# Fitting an antibody around a helical tyrosine

A tyrosine juts from a helix of the UPF0147 protein EU530_00830, and both chains of our starting antibody Fv close around it. Every structure and binding outcome here is computed, and none has been measured.

Target sequence: MPRKTKKQISEEITETLEQANYLLDQISGDNSVPRNIRRVTGEATEAINNDEESPAVNASNAISLLDDLSQDPNCPLHTRTRIYQILSLLEQIKD

Starting design: VH: QVQLVQSGAEVKKPGASVKVSCKASGYTFTDYVIHWVRQAPGQGLEWMGYINLLISRAKYNEKFRGKATMTSDTSASTAYMELSSLRSDDTAVYYCARAGDGTYALAYWGQGTTVTVSS VL: DIVMTQSPSTLSASVGDRVTITCKASQDISKDLAWYQQKPGKAPKLLISDADSLESGVPSRFSGSGSGTEFTLTISSLQPDDFATYFCQQYFRPPLTFGQGTKLEIK

The two are predicted to dock like this:
Amino acid sequence: MPRKTKKQISEEITETLEQANYLLDQISGDNSVPRNIRRVTGEATEAINNDEESPAVNASNAISLLDDLSQDPNCPLHTRTRIYQILSLLEQIKD
Amino acid sequence: QVQLVQSGAEVKKPGASVKVSCKASGYTFTDYVIHWVRQAPGQGLEWMGYINLLISRAKYNEKFRGKATMTSDTSASTAYMELSSLRSDDTAVYYCARAGDGTYALAYWGQGTTVTVSS
Amino acid sequence: DIVMTQSPSTLSASVGDRVTITCKASQDISKDLAWYQQKPGKAPKLLISDADSLESGVPSRFSGSGSGTEFTLTISSLQPDDFATYFCQQYFRPPLTFGQGTKLEIK
């Protein structure tokens, strides 16, 4: 199934970003997560919603932030799991 | 204790707007997301969206995009939802809600705000 | 959108009965499911989170089970306080969606 319309690609990116935004917002609104970790997830949210860049550039910037976070020894296991889910979603976004 | 206290009932004419408030207390306001849920008379619950209070960014159920506007005032620990261009089928009870600790299920609810839209 | 279908819509039962309410998701939601109780004129009250985790202060006669697409709420021995409407809700993926509700009535 190699050929997709530009509309189909755009809709898939939108759906993927909606899920990524949701997972990021779950971390931001989770008091059991250390505040410095929640702050970085807020920065990742701002990165994927940047209207001045392409979705792929936005995803790349957010991946960079989240990769650092996933390696933080103070990152709780449930949060690390969410981060891996977000990384998997963002890695699907290519221009 | 965690409390979400909402503004009082509203009666509006079609075409008007209404702004419902949800004042939070007993916790750090920006540490959680605030959800909005509506319930039309005799009907079930319908999720409208949430506002991420850490970054002041709202996300909407597409059904309510353009109808609802979610905002906040961090200094007042208060979330707001404005409904525009009211119609009779906007008549409902509107709830704000917050997730629990250790879960994303909605553990804390406001008392609800009844909005009645009638000619 | 993930559709949540509850059954039955209405359930008549007596004090002391064991009742089971079922919630089916239109796609796999893992264990991202909550159960709420609602009485007339009141906000919903969270009973069960993450499919099977009993919320603090909720009587142990309430229990939840399931994963994936099928979930159950069980009340092992009904009490007078349990007559209410029950909703399931998924929080796996937006839009977040509720089941249509199950009204539990006294027989």

That tyrosine is Tyr22. Antibody residues are marked HC (heavy chain) or LC (light chain), and unmarked residues belong to the target. Numbering is sequential along each chain. Each variant is built on, and compared with, the running best.

## The heavy-chain loops, from Asp25 to Arg39

What does HC Y32D do in CDR-H1? Predicted affinity increases, and this variant becomes the running best. The old ring rests on Asn31, whereas the aspartate only grazes Ser28 and Gly29. The benefit may be indirect: although some neighbouring contacts are lost, HC Val33 reaches Gly29, the HC Gly102 backbone hydrogen-bonds to Asp30, and HC Tyr104 meets Arg82.

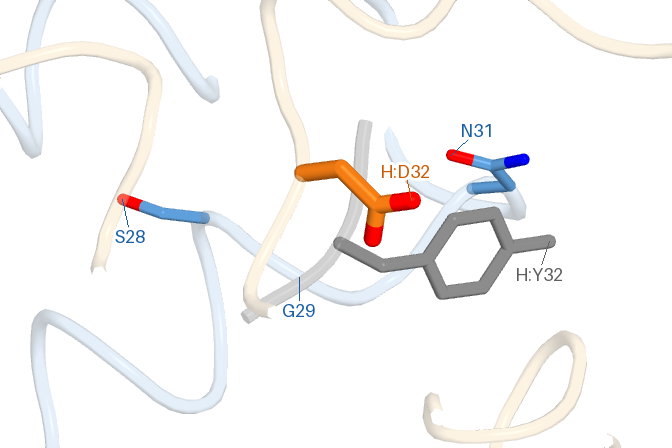
HC Y32D near Ser28, Gly29 and Asn31, with the old side chain gray, the new one orange and target residues blue. Each close-up shows one of several predicted models, with close polar atoms joined by dashes; the discussion ignores those that don't recur across predictions.

How do HC V33A, L54R and T103S, one in each heavy-chain loop, fare together? The modelled interaction gets much weaker. HC Arg54 trades leucine's contact with Arg39 for Gly42 and a salt bridge to Glu46, while HC Ala33 loses Gly29 and HC Asp31 loses its salt bridge to Arg35. HC position 103 has no lasting contact either way. The new charge pair apparently cannot cover the losses.

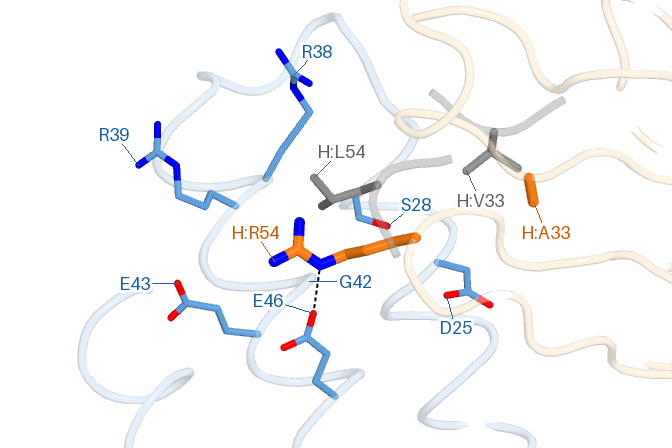
HC L54R and V33A, with target residues including Asp25, Arg39, Gly42 and Glu46.

What about HC L54Q and R98N with LC D50N? Predicted affinity is about the same, and the mutations are not kept. HC Gln54 replaces a nonpolar contact at Arg39 with hydrogen bonds to the Arg38 and Arg39 backbone, perhaps an even trade. HC Asn98 gives up faint contacts with Gly29 and Asn31, and LC position 50 stays clear of the target.

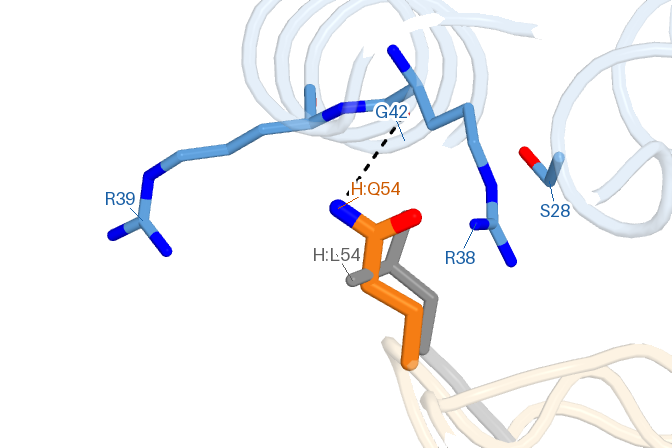
HC L54Q beside Ser28, Arg38, Arg39 and Gly42.

Does HC R98H, at the base of CDR-H3, matter on its own? It is predicted to be very harmful. Arginine skims Gly29 and Asn31, and histidine only Asn31, which explains little. Since the variant with asparagine here holds steady, histidine itself may disturb the loop: HC Tyr104 shifts from Arg82 toward Tyr22 and Asp25.

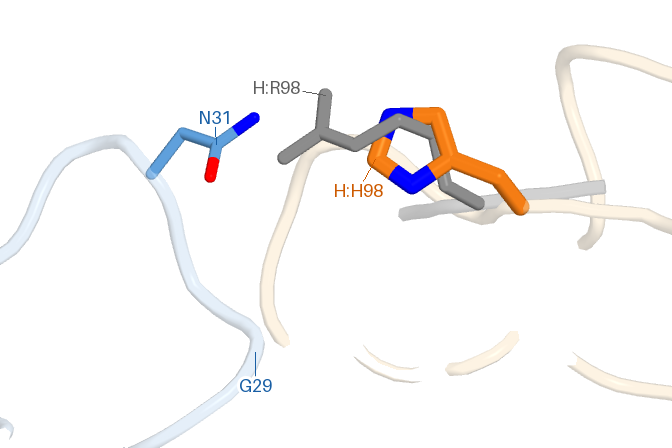
HC R98H near Gly29 and Asn31.

What follows from HC T28K, Y50R and R98T? Predicted affinity is lower. In CDR-H2, HC Tyr50 lies against Tyr22 and hydrogen-bonds to Asp25; arginine keeps both partners and forms a salt bridge to the latter. However, HC Lys28 brings a positive charge close to Arg35, which may repel it, and HC Thr98 loses touch with the target.

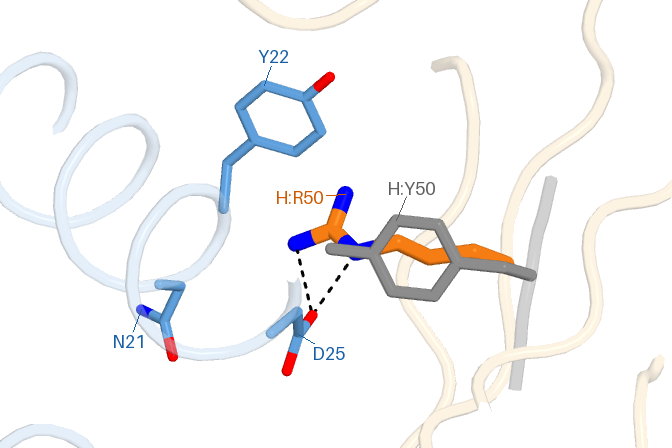
HC Y50R beside Asn21, Tyr22 and Asp25.

## CDR-H1 and CDR-L3, on either side of the site

What happens with HC D31Y, HC L54Q and LC P94I? The modelled interaction gets stronger, and all three are carried forward. HC Tyr31 gives up the Arg35 salt bridge, stays against Arg38 and forms a backbone-to-backbone hydrogen bond with Gly29. HC Gln54 leaves Arg39. LC Ile94 keeps proline's contact with Tyr22 and adds Glu18, plus a backbone hydrogen bond to Gln19, plausibly using the amide hydrogen that proline lacks. Elsewhere, HC His35 gains a hydrogen bond to Gln26. No single mutation can take the credit.

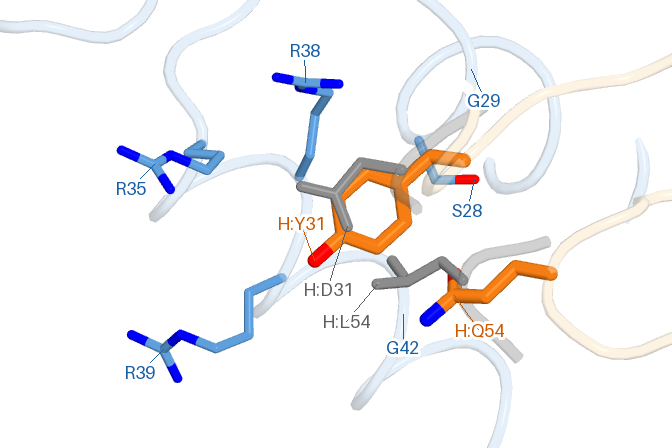
HC D31Y and L54Q, with target residues including Gly29, Arg35, Arg38 and Arg39.

And if HC Y31D restores the aspartate, alongside HC D101V and LC I94Y? Predicted affinity decreases sharply. HC Asp31 pairs with Arg35 and Arg38, HC Val101 removes a negative charge near Asp30 and touches Ser32, and LC Tyr94 retains isoleucine's contacts. That looks favourable, but the Gly29 backbone bond and the bond from HC His35 to Gln26 disappear, suggesting that overall seating outweighs these salt bridges.

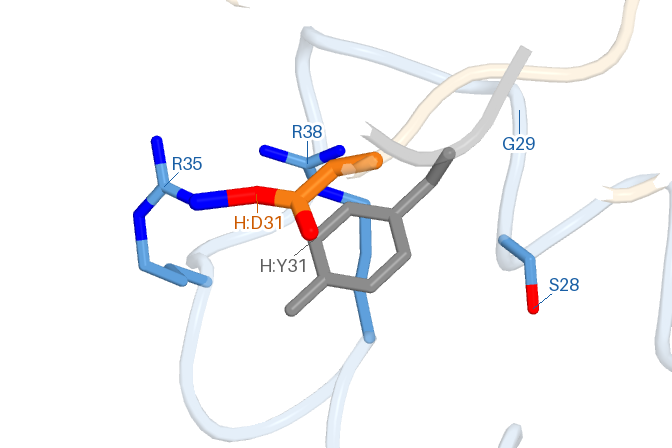
HC Y31D near Ser28, Gly29, Arg35 and Arg38.

## The helix face bearing Tyr22 and Asp25

How does the design respond to HC Y31G, Y50F and Y104V? Predicted affinity is far lower. The original tyrosines cover much of the site: HC Tyr31 at Gly29 and Arg38, HC Tyr50 at Tyr22 and Asp25, and HC Tyr104 at Tyr22, Leu23, Gln26 and Arg82. The variant cannot be placed reliably on the target, so lost aromatic surface and hydrogen bonding are only a likely explanation.

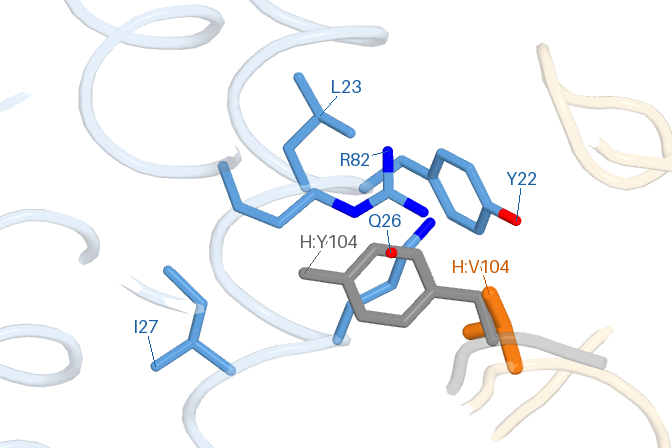
HC Y104V, with target residues Tyr22, Leu23, Gln26, Ile27 and Arg82.

What do HC N52T, HC R57H and LC L96K bring? Together they are predicted to be very harmful. HC Thr52 still touches Asp25 but loses asparagine's hydrogen bond to it, while HC His57 leaves Asn49 to touch Asn21 and bond to Asp25. LC Lys96 remains against Tyr22, where replacing leucine with a charged group may be costly.

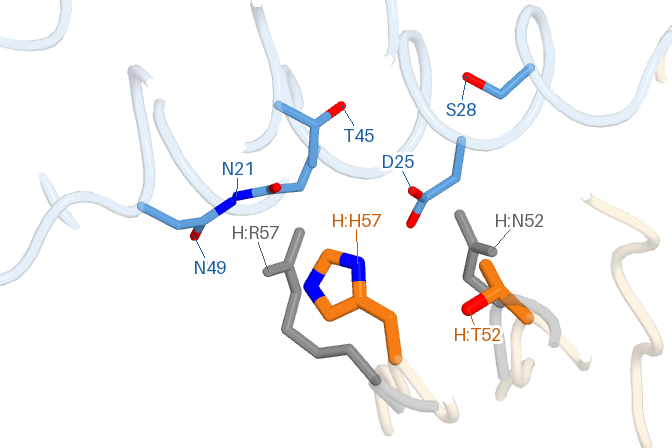
HC R57H and N52T, with target residues including Asn21, Asp25 and Asn49.

Where do HC Y27V, Y31F and Y50A lead? The modelled interaction becomes far weaker. None of the new residues holds on to the target, so their links to Asn31, Gly29, Arg38, Tyr22 and Asp25 go. The binder shifts, with HC Lys59 moving onto Tyr22 and Asp25. Losing the HC Tyr50 ring is a plausible cause, though it is not isolated.

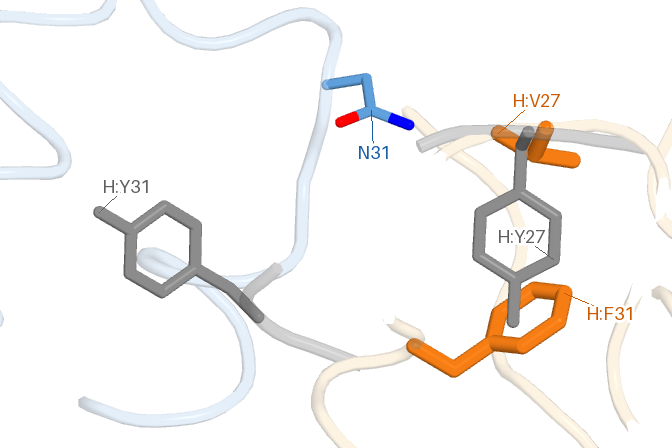
HC Y31F and Y27V with Asn31, showing the old binder laid onto the new pose.

What does removing a hydroxyl through HC Y104F do? Predicted affinity is higher, making this the running best. Phenylalanine sits among Tyr22, Leu23, Gln26 and Arg82 just as tyrosine does, without the hydrogen bond to the Leu23 backbone. That bond may not repay the cost of taking the hydroxyl out of water.

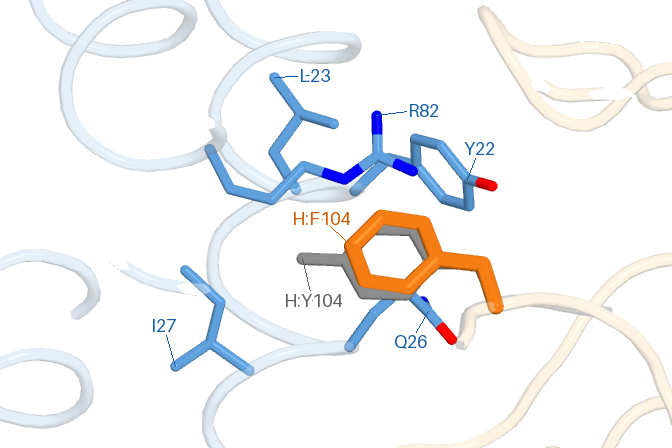
HC Y104F among Tyr22, Leu23, Gln26, Ile27 and Arg82.

Does HC N52S change anything in CDR-H2? It is predicted to be harmless, though it is not kept. The shorter serine loses asparagine's contact and hydrogen bond with Asp25. That bond seems dispensable, perhaps because HC Tyr50 also serves Asp25.

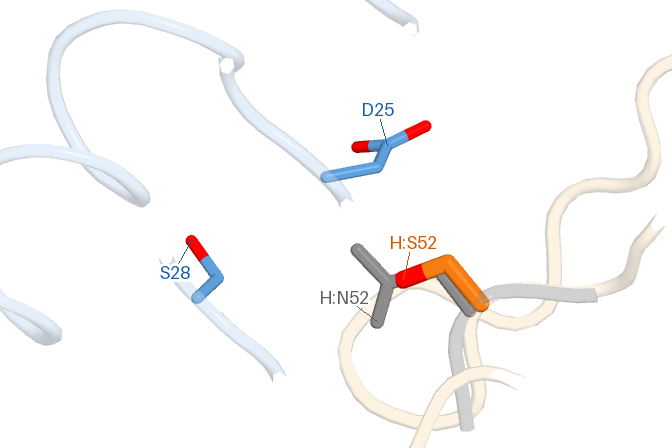
HC N52S near Asp25 and Ser28.

How about amides through HC V33N, R57N and D101Q? Predicted affinity decreases steeply. HC Asn33 swaps valine's nonpolar contact with Asp25 for a hydrogen bond to its backbone, HC Asn57 loses Asn49, and HC Gln101 removes the charge near Asp30 and only brushes Ser32. The greater cost may lie elsewhere, as HC Phe104 leaves Tyr22 and Leu23 and HC His35 lets go of Gln26.

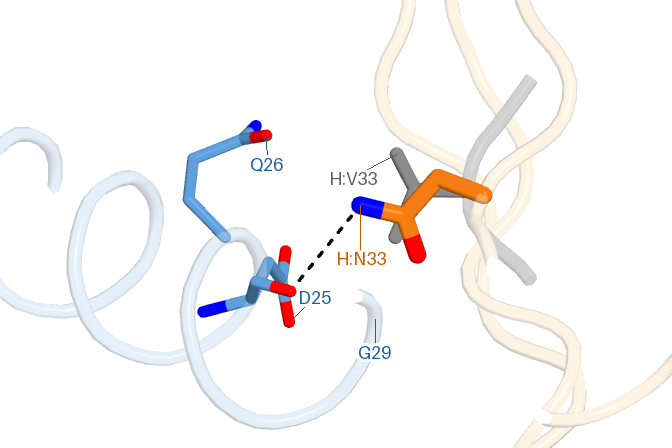
HC V33N beside Asp25, Gln26 and Gly29.

What comes of HC R57A with LC I94Q and L96M? The modelled interaction is much weaker. HC Ala57 loses Asn49. Both light-chain positions still touch Tyr22, but LC Gln94 drops Glu18 and the backbone bond to Gln19. HC Phe104 also parts from Tyr22 and Leu23, suggesting a looser hydrophobic cluster.

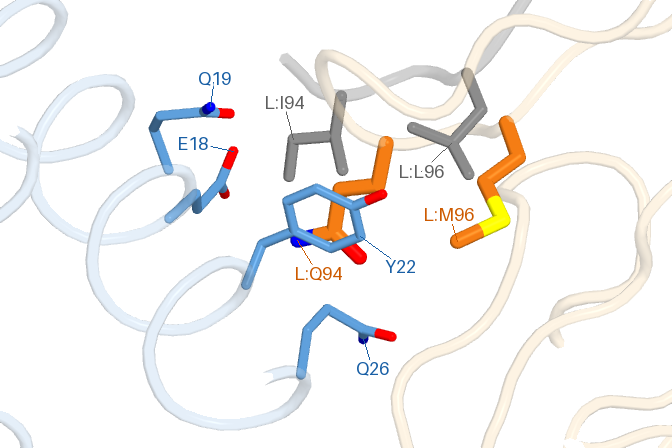
LC I94Q and L96M near Glu18, Gln19, Tyr22 and Gln26.

## The heavy-chain rim and the CDR-L3 backbone

Does HC Y27Q in CDR-H1 make a difference? Predicted affinity is essentially unchanged, and the running best stands. Tyrosine only grazes Asn31 and glutamine makes no lasting contact, so little seems to be at stake.

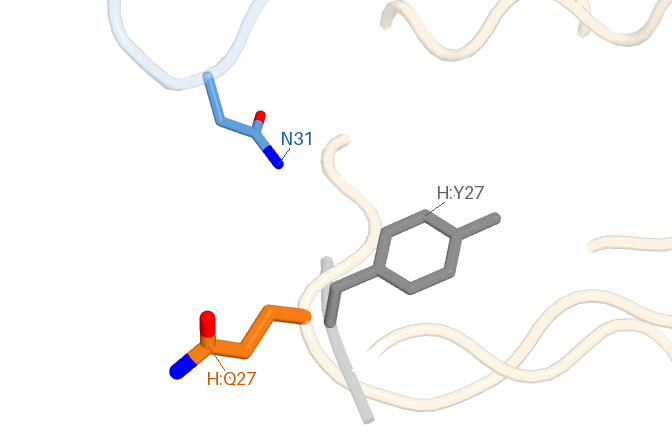
HC Y27Q near Asn31.

What does adding a hydroxyl with LC F92Y do? The modelled interaction holds level, so phenylalanine stays. Both residues hydrogen-bond to Gln19 through their backbone, which probably explains the indifference.

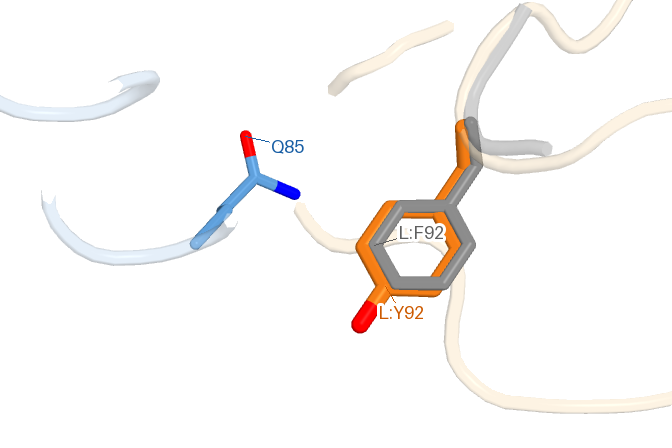
LC F92Y with target residue Gln85.

How does a larger ring fare next door, with LC Y91W? Predicted affinity decreases. Tryptophan keeps the backbone hydrogen bond to Tyr22 and adds a contact with Arg82, but HC Phe104 loses Tyr22. The extra bulk may crowd that phenylalanine.

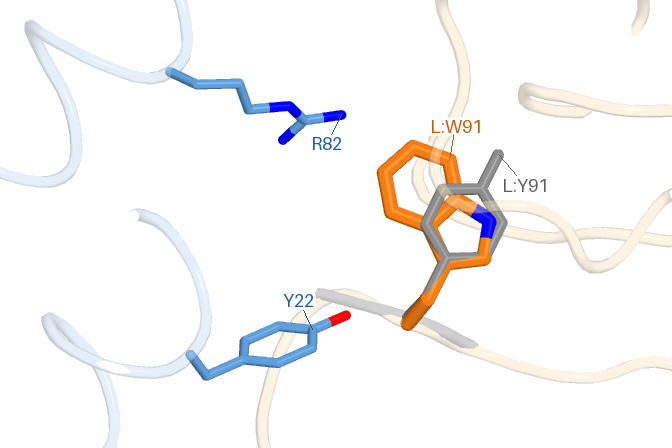
LC Y91W beside Tyr22 and Arg82.

What is the effect of HC R57T in CDR-H2? It is predicted to be neutral and is not adopted. Threonine loses arginine's contact with Asn49 at no evident cost, which suggests that losing this contact does not explain the earlier drops involving this position.

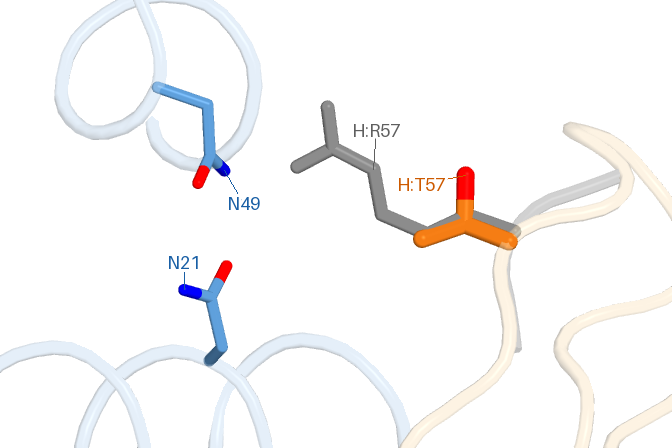
HC R57T near Asn21 and Asn49.

## The whole interface

The best design overall carries HC D31Y, Y32D, L54Q and Y104F together with LC P94I. Its predicted affinity is far higher than that of the start, and its interface is modelled with confidence.

Final design: VH: QVQLVQSGAEVKKPGASVKVSCKASGYTFTYDVIHWVRQAPGQGLEWMGYINLQISRAKYNEKFRGKATMTSDTSASTAYMELSSLRSDDTAVYYCARAGDGTFALAYWGQGTTVTVSS VL: DIVMTQSPSTLSASVGDRVTITCKASQDISKDLAWYQQKPGKAPKLLISDADSLESGVPSRFSGSGSGTEFTLTISSLQPDDFATYFCQQYFRIPLTFGQGTKLEIK

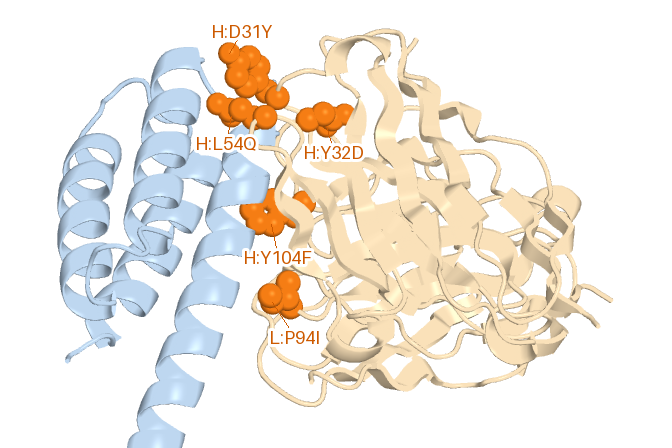
The final complex, with the target pale blue, the binder pale orange and side chains that differ from the start as orange spheres.

The predictions favor a snug, largely nonpolar collar around Tyr22. HC position 104 does better with phenylalanine than tyrosine, and its ring also reaches Leu23, Gln26 and Arg82. HC Tyr50 offers a ring to Tyr22 and a hydrogen bond to Asp25, while aliphatic LC Ile94 and LC Leu96 complete the collar. The preferences at these last three positions are inferred from combined mutations only.

Polar contacts surround this core. The CDR-L3 backbone bonds to Gln19 and Tyr22, HC His35 to Gln26, and the HC Gly102 backbone to Asp30 and Ser32, while LC Asp32 forms a salt bridge with Arg82. The models prefer aspartate to tyrosine at HC position 32, and both variants that replace nonpolar HC Val33 fare poorly. HC positions 27, 52 and 57 and LC position 92 each tolerate the single substitution tried.

The predictions argue against histidine at HC position 98, tryptophan at LC position 91, and combinations that strip rings from the core or put polar side chains against Tyr22. New salt bridges do not rescue the variants that gain them here, so the models favor keeping the fit around Tyr22 over adding charge pairs.